Binding a CHRD domain with a helical minibinder

A leucine on a surface loop marks one end of the site on this CHRD domain-containing protein from a Solirubrobacterales bacterium. Beside it run strands bearing aliphatic side chains, tyrosines and histidines. The binder is a 67-residue miniprotein, and every structure and binding effect described here is computed, not measured.

Target sequence: MPSRTYSVKMTGKAETPTGAPNGSASAVVTLHGKTDQVCWRFKNLKGVTDPTYAHIHKGASGTSGNIVVALSTGLNFLTKGCVASSSTLIKAIEANPHSYYVNIHSKKYTGGAVRAQL

Starting binder: QETLAEAMARDPRRAFRDLAQKYIAPAEKHYYDLGRSGKDTPAERAEILKNIRGAHLSNLRQFLASQ

The binder meets the site through its second and third helices and the loop between them. Helix 2 runs from the target's L75 past Y53 to H105, and helix 3 returns along I67, A70, T73 and L78. Each swap is made in the binder, and each variant is compared with the running best, initially the starting design.

(1) Introduced together, H56T and F63I improve the predicted affinity. In helix 3, H56 rests against the target's T73, whereas threonine hydrogen-bonds to it. I63 keeps the phenylalanine's contacts with target L75 and N76 and adds L78, suggesting that a branched aliphatic chain suits these leucines. Neither swap can be credited alone, and both are carried forward.

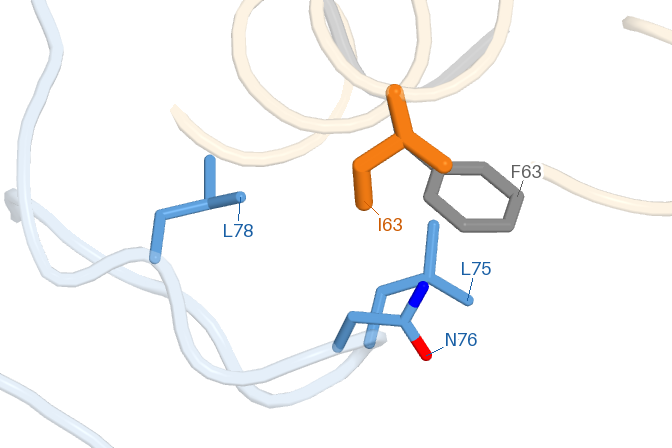
F63I beside target L75, N76 and L78, with the old side chain gray, the new one orange and target residues blue. The close-ups each come from a single predicted structure, whose polar contacts are dashed; only those that persist from model to model count as bonds in the text.

(2) For H30F with N59E, the computed call is worse. F30, in helix 2, keeps the histidine's contacts with target Y53 and H105 and adds H55. In helix 3, N59 hydrogen-bonds to the backbone of target L71 and T73; glutamate retains T73 but loses L71. An amide can donate a bond to a backbone carbonyl and a carboxylate cannot, which may explain the loss. The running best stands.

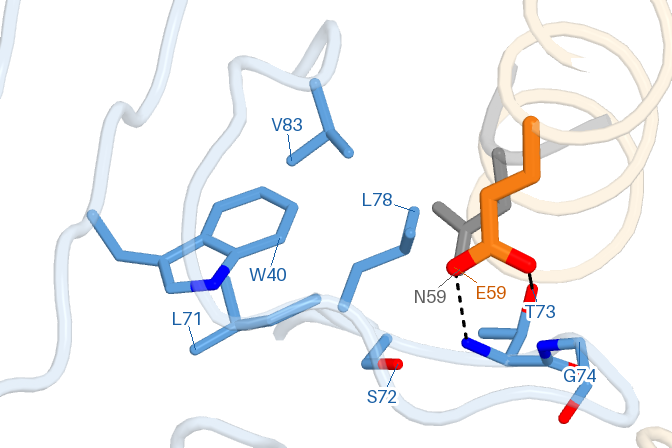
N59E with target L71, S72, T73 and L78.

(3) With Y23E, D40Q and T56V, predicted binding improves. E23, in helix 2, lies against target L75 as the tyrosine does. The loop's Q40 and helix 3's V56 trade hydrogen bonds for simple contact with target N66 and T73, respectively. Meanwhile the binder's R36 leaves N66 to bond with target Y101 and the G65 backbone. That rearrangement may contribute, though the swaps are not separated. All three are kept.

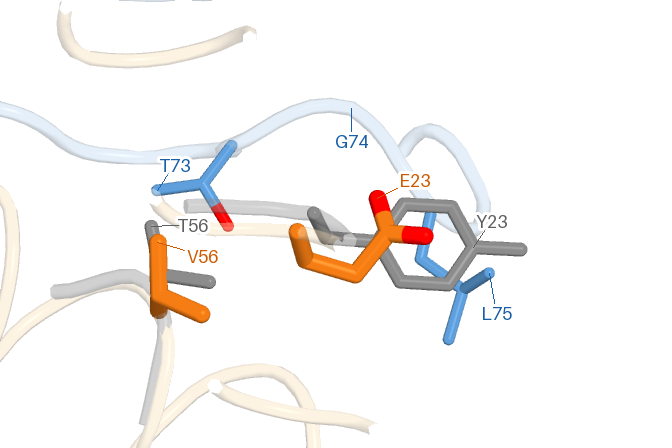
Y23E and T56V beside target T73, G74 and L75.

(4) Should A55M and S58P be adopted, the target is expected to be held far more weakly. In helix 3, A55 sits against target A70, while methionine reaches to L71 and T73 instead. Proline loses the serine's bond to the target's C82 backbone, and the binder's N59 loses its backbone bonds too. A bulky side chain and a helix-breaking proline could each unseat this stretch. Neither is retained.

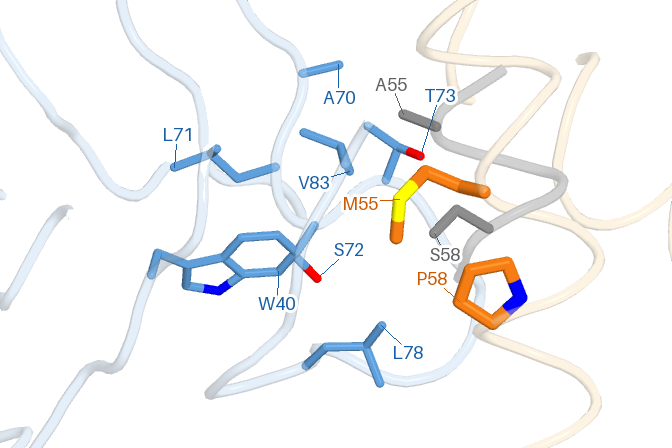
A55M and S58P near target A70, L71, T73 and V83.

(5) The variant carrying L34E and V56L is likely much looser than the running best. L34, in helix 2, covers target I67 and H105. Glutamate bonds to H105 but leaves I67, as does the binder's Y31, so lost hydrophobic burial is a plausible cost. L56, although larger than valine, only grazes target T73 and L75. The variant is dropped.

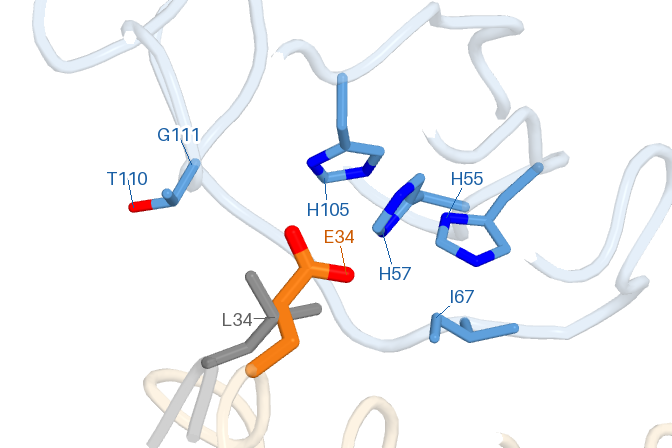
L34E with target I67, H105 and T110.

(6) Introducing L19N, L34Q and N59T severely compromises the predicted affinity. N19, in helix 2, loses the leucine's light touch on target L75. Q34 leaves target I67 and H105 for a bond to the T110 backbone. T59 touches target L75 and L78 but lacks the asparagine's backbone bonds, perhaps being too short to make them. With several losses at once, the blame cannot be divided, and none of the swaps is kept.

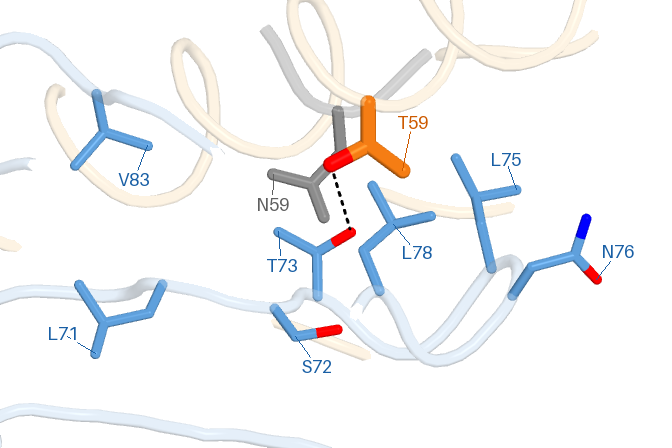
N59T among target L71, T73, L75 and L78.

(7) For Q40R, S58N and Q62E, the computed call is far worse. R40 still touches target N66, and N58 still bonds to the C82 backbone. In helix 3, however, Q62 lies against target L78 and bonds to the K80 backbone, while glutamate loses that bond and only skims L78 and C82. Removing the amide donor may be responsible, although the binder's R36 also releases target Y101. The running best is unchanged.

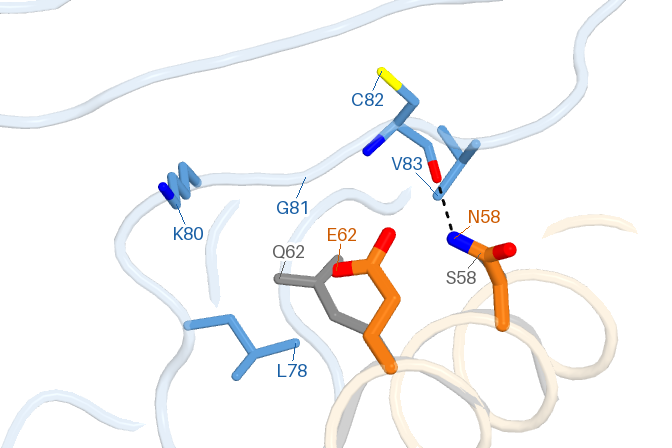
Q62E and S58N beside target L78, K80 and C82.

(8) With E23Y, A27E and L60F, predicted binding deteriorates sharply. Y23 keeps the contact with target L75, and F60, in helix 3, is as marginal there as leucine. In helix 2, E27 reaches target Y53, T73 and H55, but the backbone bonds from binder positions 26 and 27 to Y53 disappear. The longer side chain may disturb a close approach of the helix. The swaps are discarded.

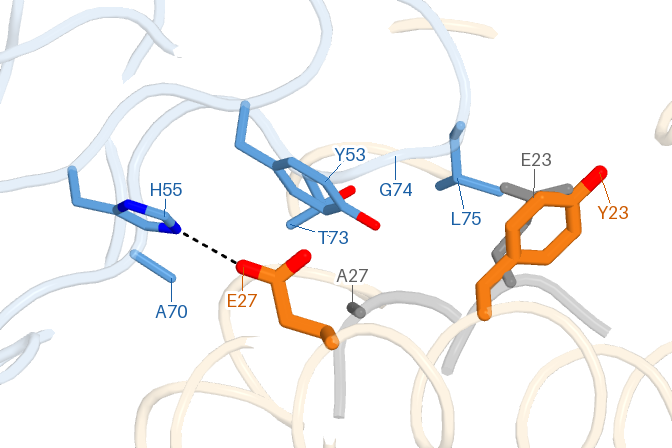
A27E and E23Y with target Y53, H55, T73 and L75.

(9) Should L34P and A55R be adopted, the modelled hold on the target is far weaker. Proline gives up the leucine's contacts with target I67 and H105 and probably distorts the end of helix 2. R55 keeps target A70, adds T73 and V83, and bonds to the L71 backbone. These additions do not rescue the pair, which is set aside.

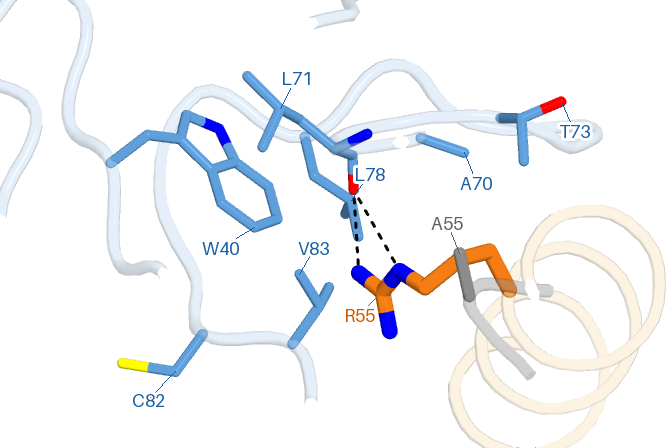
A55R among target A70, L71, T73 and V83.

(10) The variant carrying E23R and V56T is likely on par with the running best. Arginine lies against target L75 as glutamate does, suggesting that the chain's carbon atoms matter more here than its charge. Threonine, shaped much like valine, restores a hydrogen bond to target T73 without evident benefit. E23 and V56 remain.

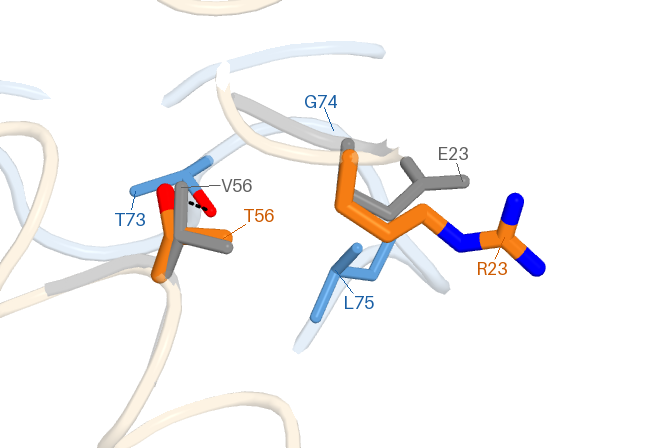
E23R and V56T beside target T73, G74 and L75.

(11) Introduced together, Q40S and N59S leave the predicted affinity badly compromised. The complex cannot be modelled reliably, so neither serine can be assigned contacts. The swaps remove the glutamine that touches target N66 and the asparagine that bonds to the L71 and T73 backbone. Serine may be too short for these roles, and neither swap is kept.

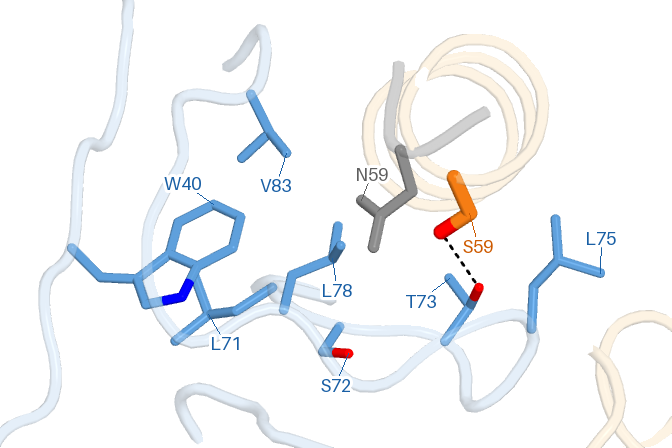
N59S with target L71, S72, T73 and L78.

(12) For I48G with V56Q, the computed call is far worse. I48, in helix 3, covers target I67 and V68, whereas glycine makes no lasting contact and tends to loosen a helix. Q56 still meets target T73, but the binder's R36 loses S64, G65 and Y101. Uncovering the hydrophobic strand seems the likelier cause, and the running best stands.

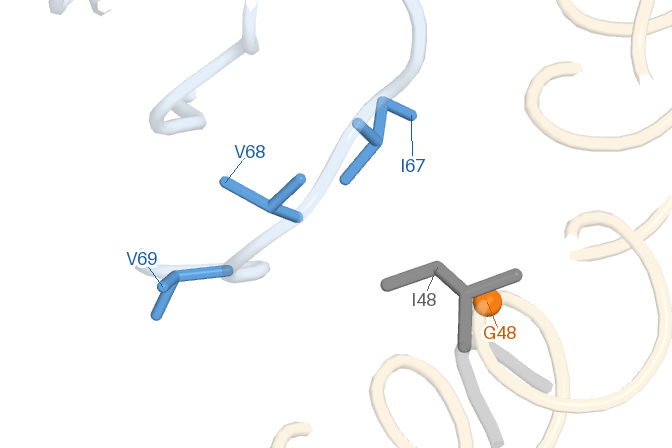
I48G opposite target I67, V68 and V69.

(13) With N59G and I63P, predicted binding deteriorates greatly. Glycine loses the bonds to the target's L71 and T73 backbone and merely brushes L78. Proline gives up the isoleucine's contacts with target L75, N76 and L78. Both residues also form helices poorly, so the end of helix 3 may lose shape as well as contacts. Neither is retained.

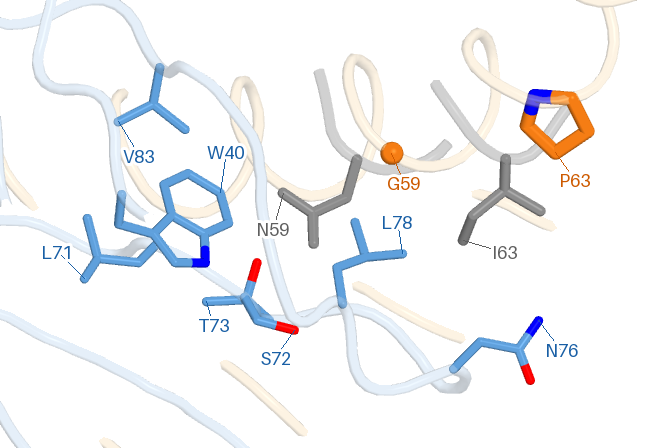
N59G and I63P near target L71, T73, N76 and L78.

(14) Should A27G and A55M be adopted, the target is expected to be held much more weakly. G27 loses the alanine's backbone bond to target Y53. M55 leaves target A70 for W40 and V83, while the binder's S58 and N59 lose their bonds to the C82 and L71 backbone. As in variant 4, methionine accompanies a disturbed N59, which suggests crowding. Both alanines stay.

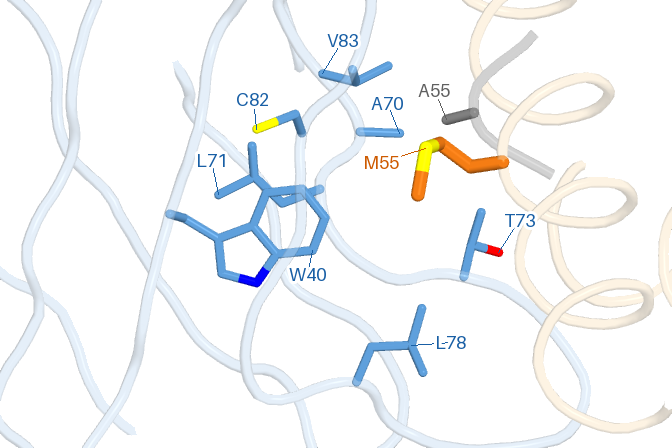
A55M among target W40, A70, L71 and V83.

(15) The variant carrying E2R, H30E and V56T is likely looser than the running best. Binder position 2 has no stable contact with the target before or after, and T56 bonds to target T73 as in variant 10, where it appears tolerated. Suspicion therefore falls on E30, which keeps target Y53 but loses the histidine's contact with H105. The variant is dropped.

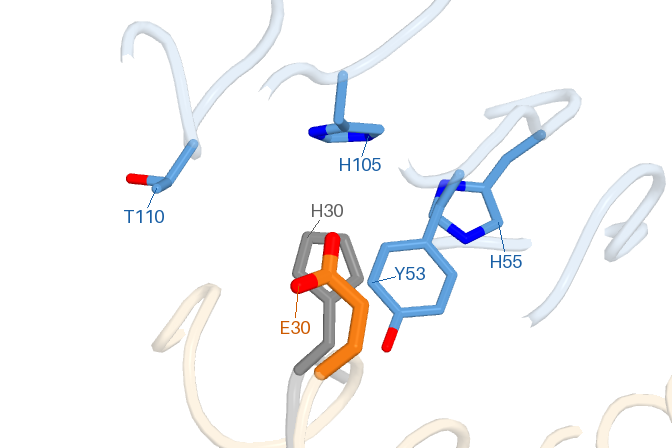
H30E with target Y53, H55 and H105.

(16) Introducing A27V and Q40D strongly compromises the predicted affinity. Valine touches target T73, but the backbone bonds from binder positions 26 and 27 to Y53 are lost. D40 regains its bond to target N66, while the binder's R36 releases G65 and Y101. This roughly reverses the loop change in variant 3, hinting that aspartate may divert the arginine. The running best is unchanged.

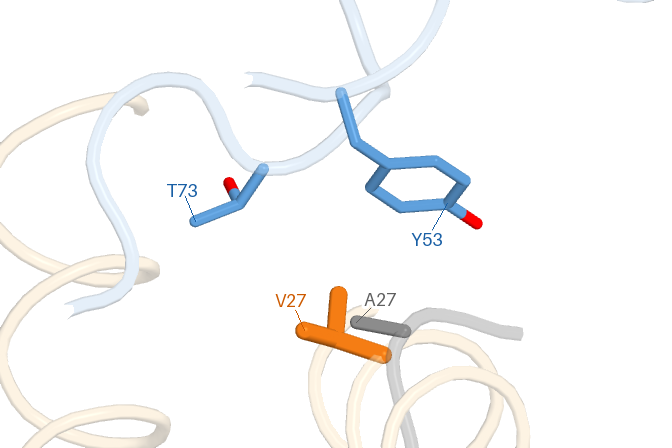
A27V between target Y53 and T73.

(17) For P26L with S58A, the computed call is better. L26, in helix 2, loses the proline's backbone bond to target Y53 and only brushes that residue. A58 likewise exchanges a bond to the target's C82 backbone for faint contact with C82 and V83, while the binder's E23 gains a bond to the L75 backbone. The contacts explain little, but leucine and alanine both favor helices and may steady the binder. Both are kept.

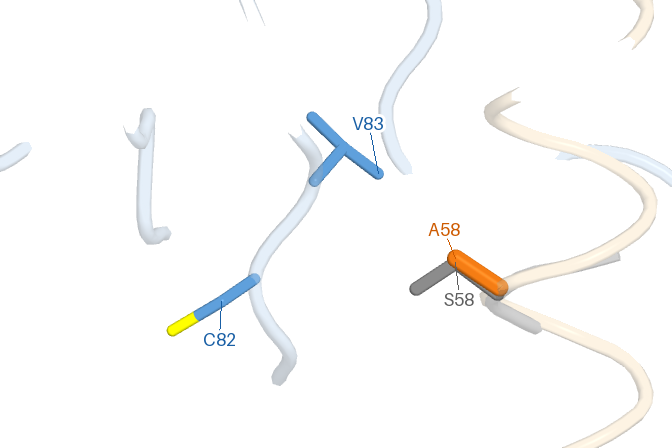
S58A beside target C82 and V83.

Variant 17 is the best design overall. It differs from the start by Y23E, P26L, D40Q, H56V, S58A and F63I, is predicted to bind far better, and has a confidently modelled interface.

Final binder: QETLAEAMARDPRRAFRDLAQKEIALAEKHYYDLGRSGKQTPAERAEILKNIRGAVLANLRQILASQ

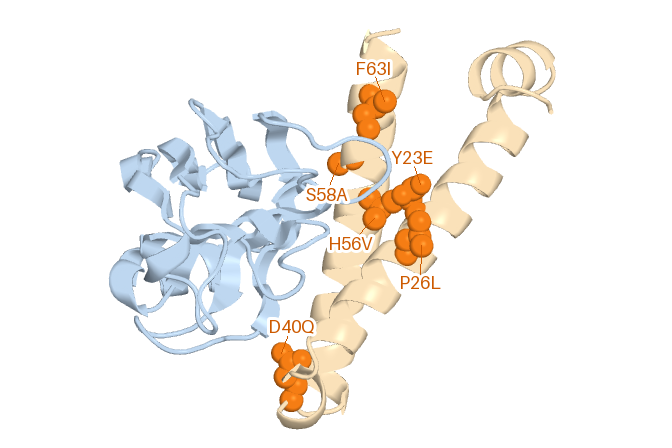
The final complex, with the target pale blue, the binder pale orange and side chains that differ from the start as orange spheres.

Since the swaps come in groups, the preferences at single positions are inferences. The predictions favor hydrophobic cover at both ends of the site: binder Y31, L34 and I48 over target I67, and I63 against target L75 and L78. Between these patches, they favor amides that bond to the target's backbone, with N59 facing L71 and T73, N51 facing A70, and Q62 facing K80. Histidine suits binder position 30, against target Y53 and H105, and in the connecting loop Q40 accompanies an R36 that reaches the target's G65 backbone.

Alanine is favored at binder positions 27 and 55, where space appears limited, and a compact valine or threonine at 56. Position 23 accepts a long side chain of either charge, while helix-forming residues at 26 and 58 appear preferable even at the cost of hydrogen bonds. The predictions argue against polar residues at 34, bulk at 27 or 55, any tested replacement of N59, and new glycines or prolines in the contacting helices.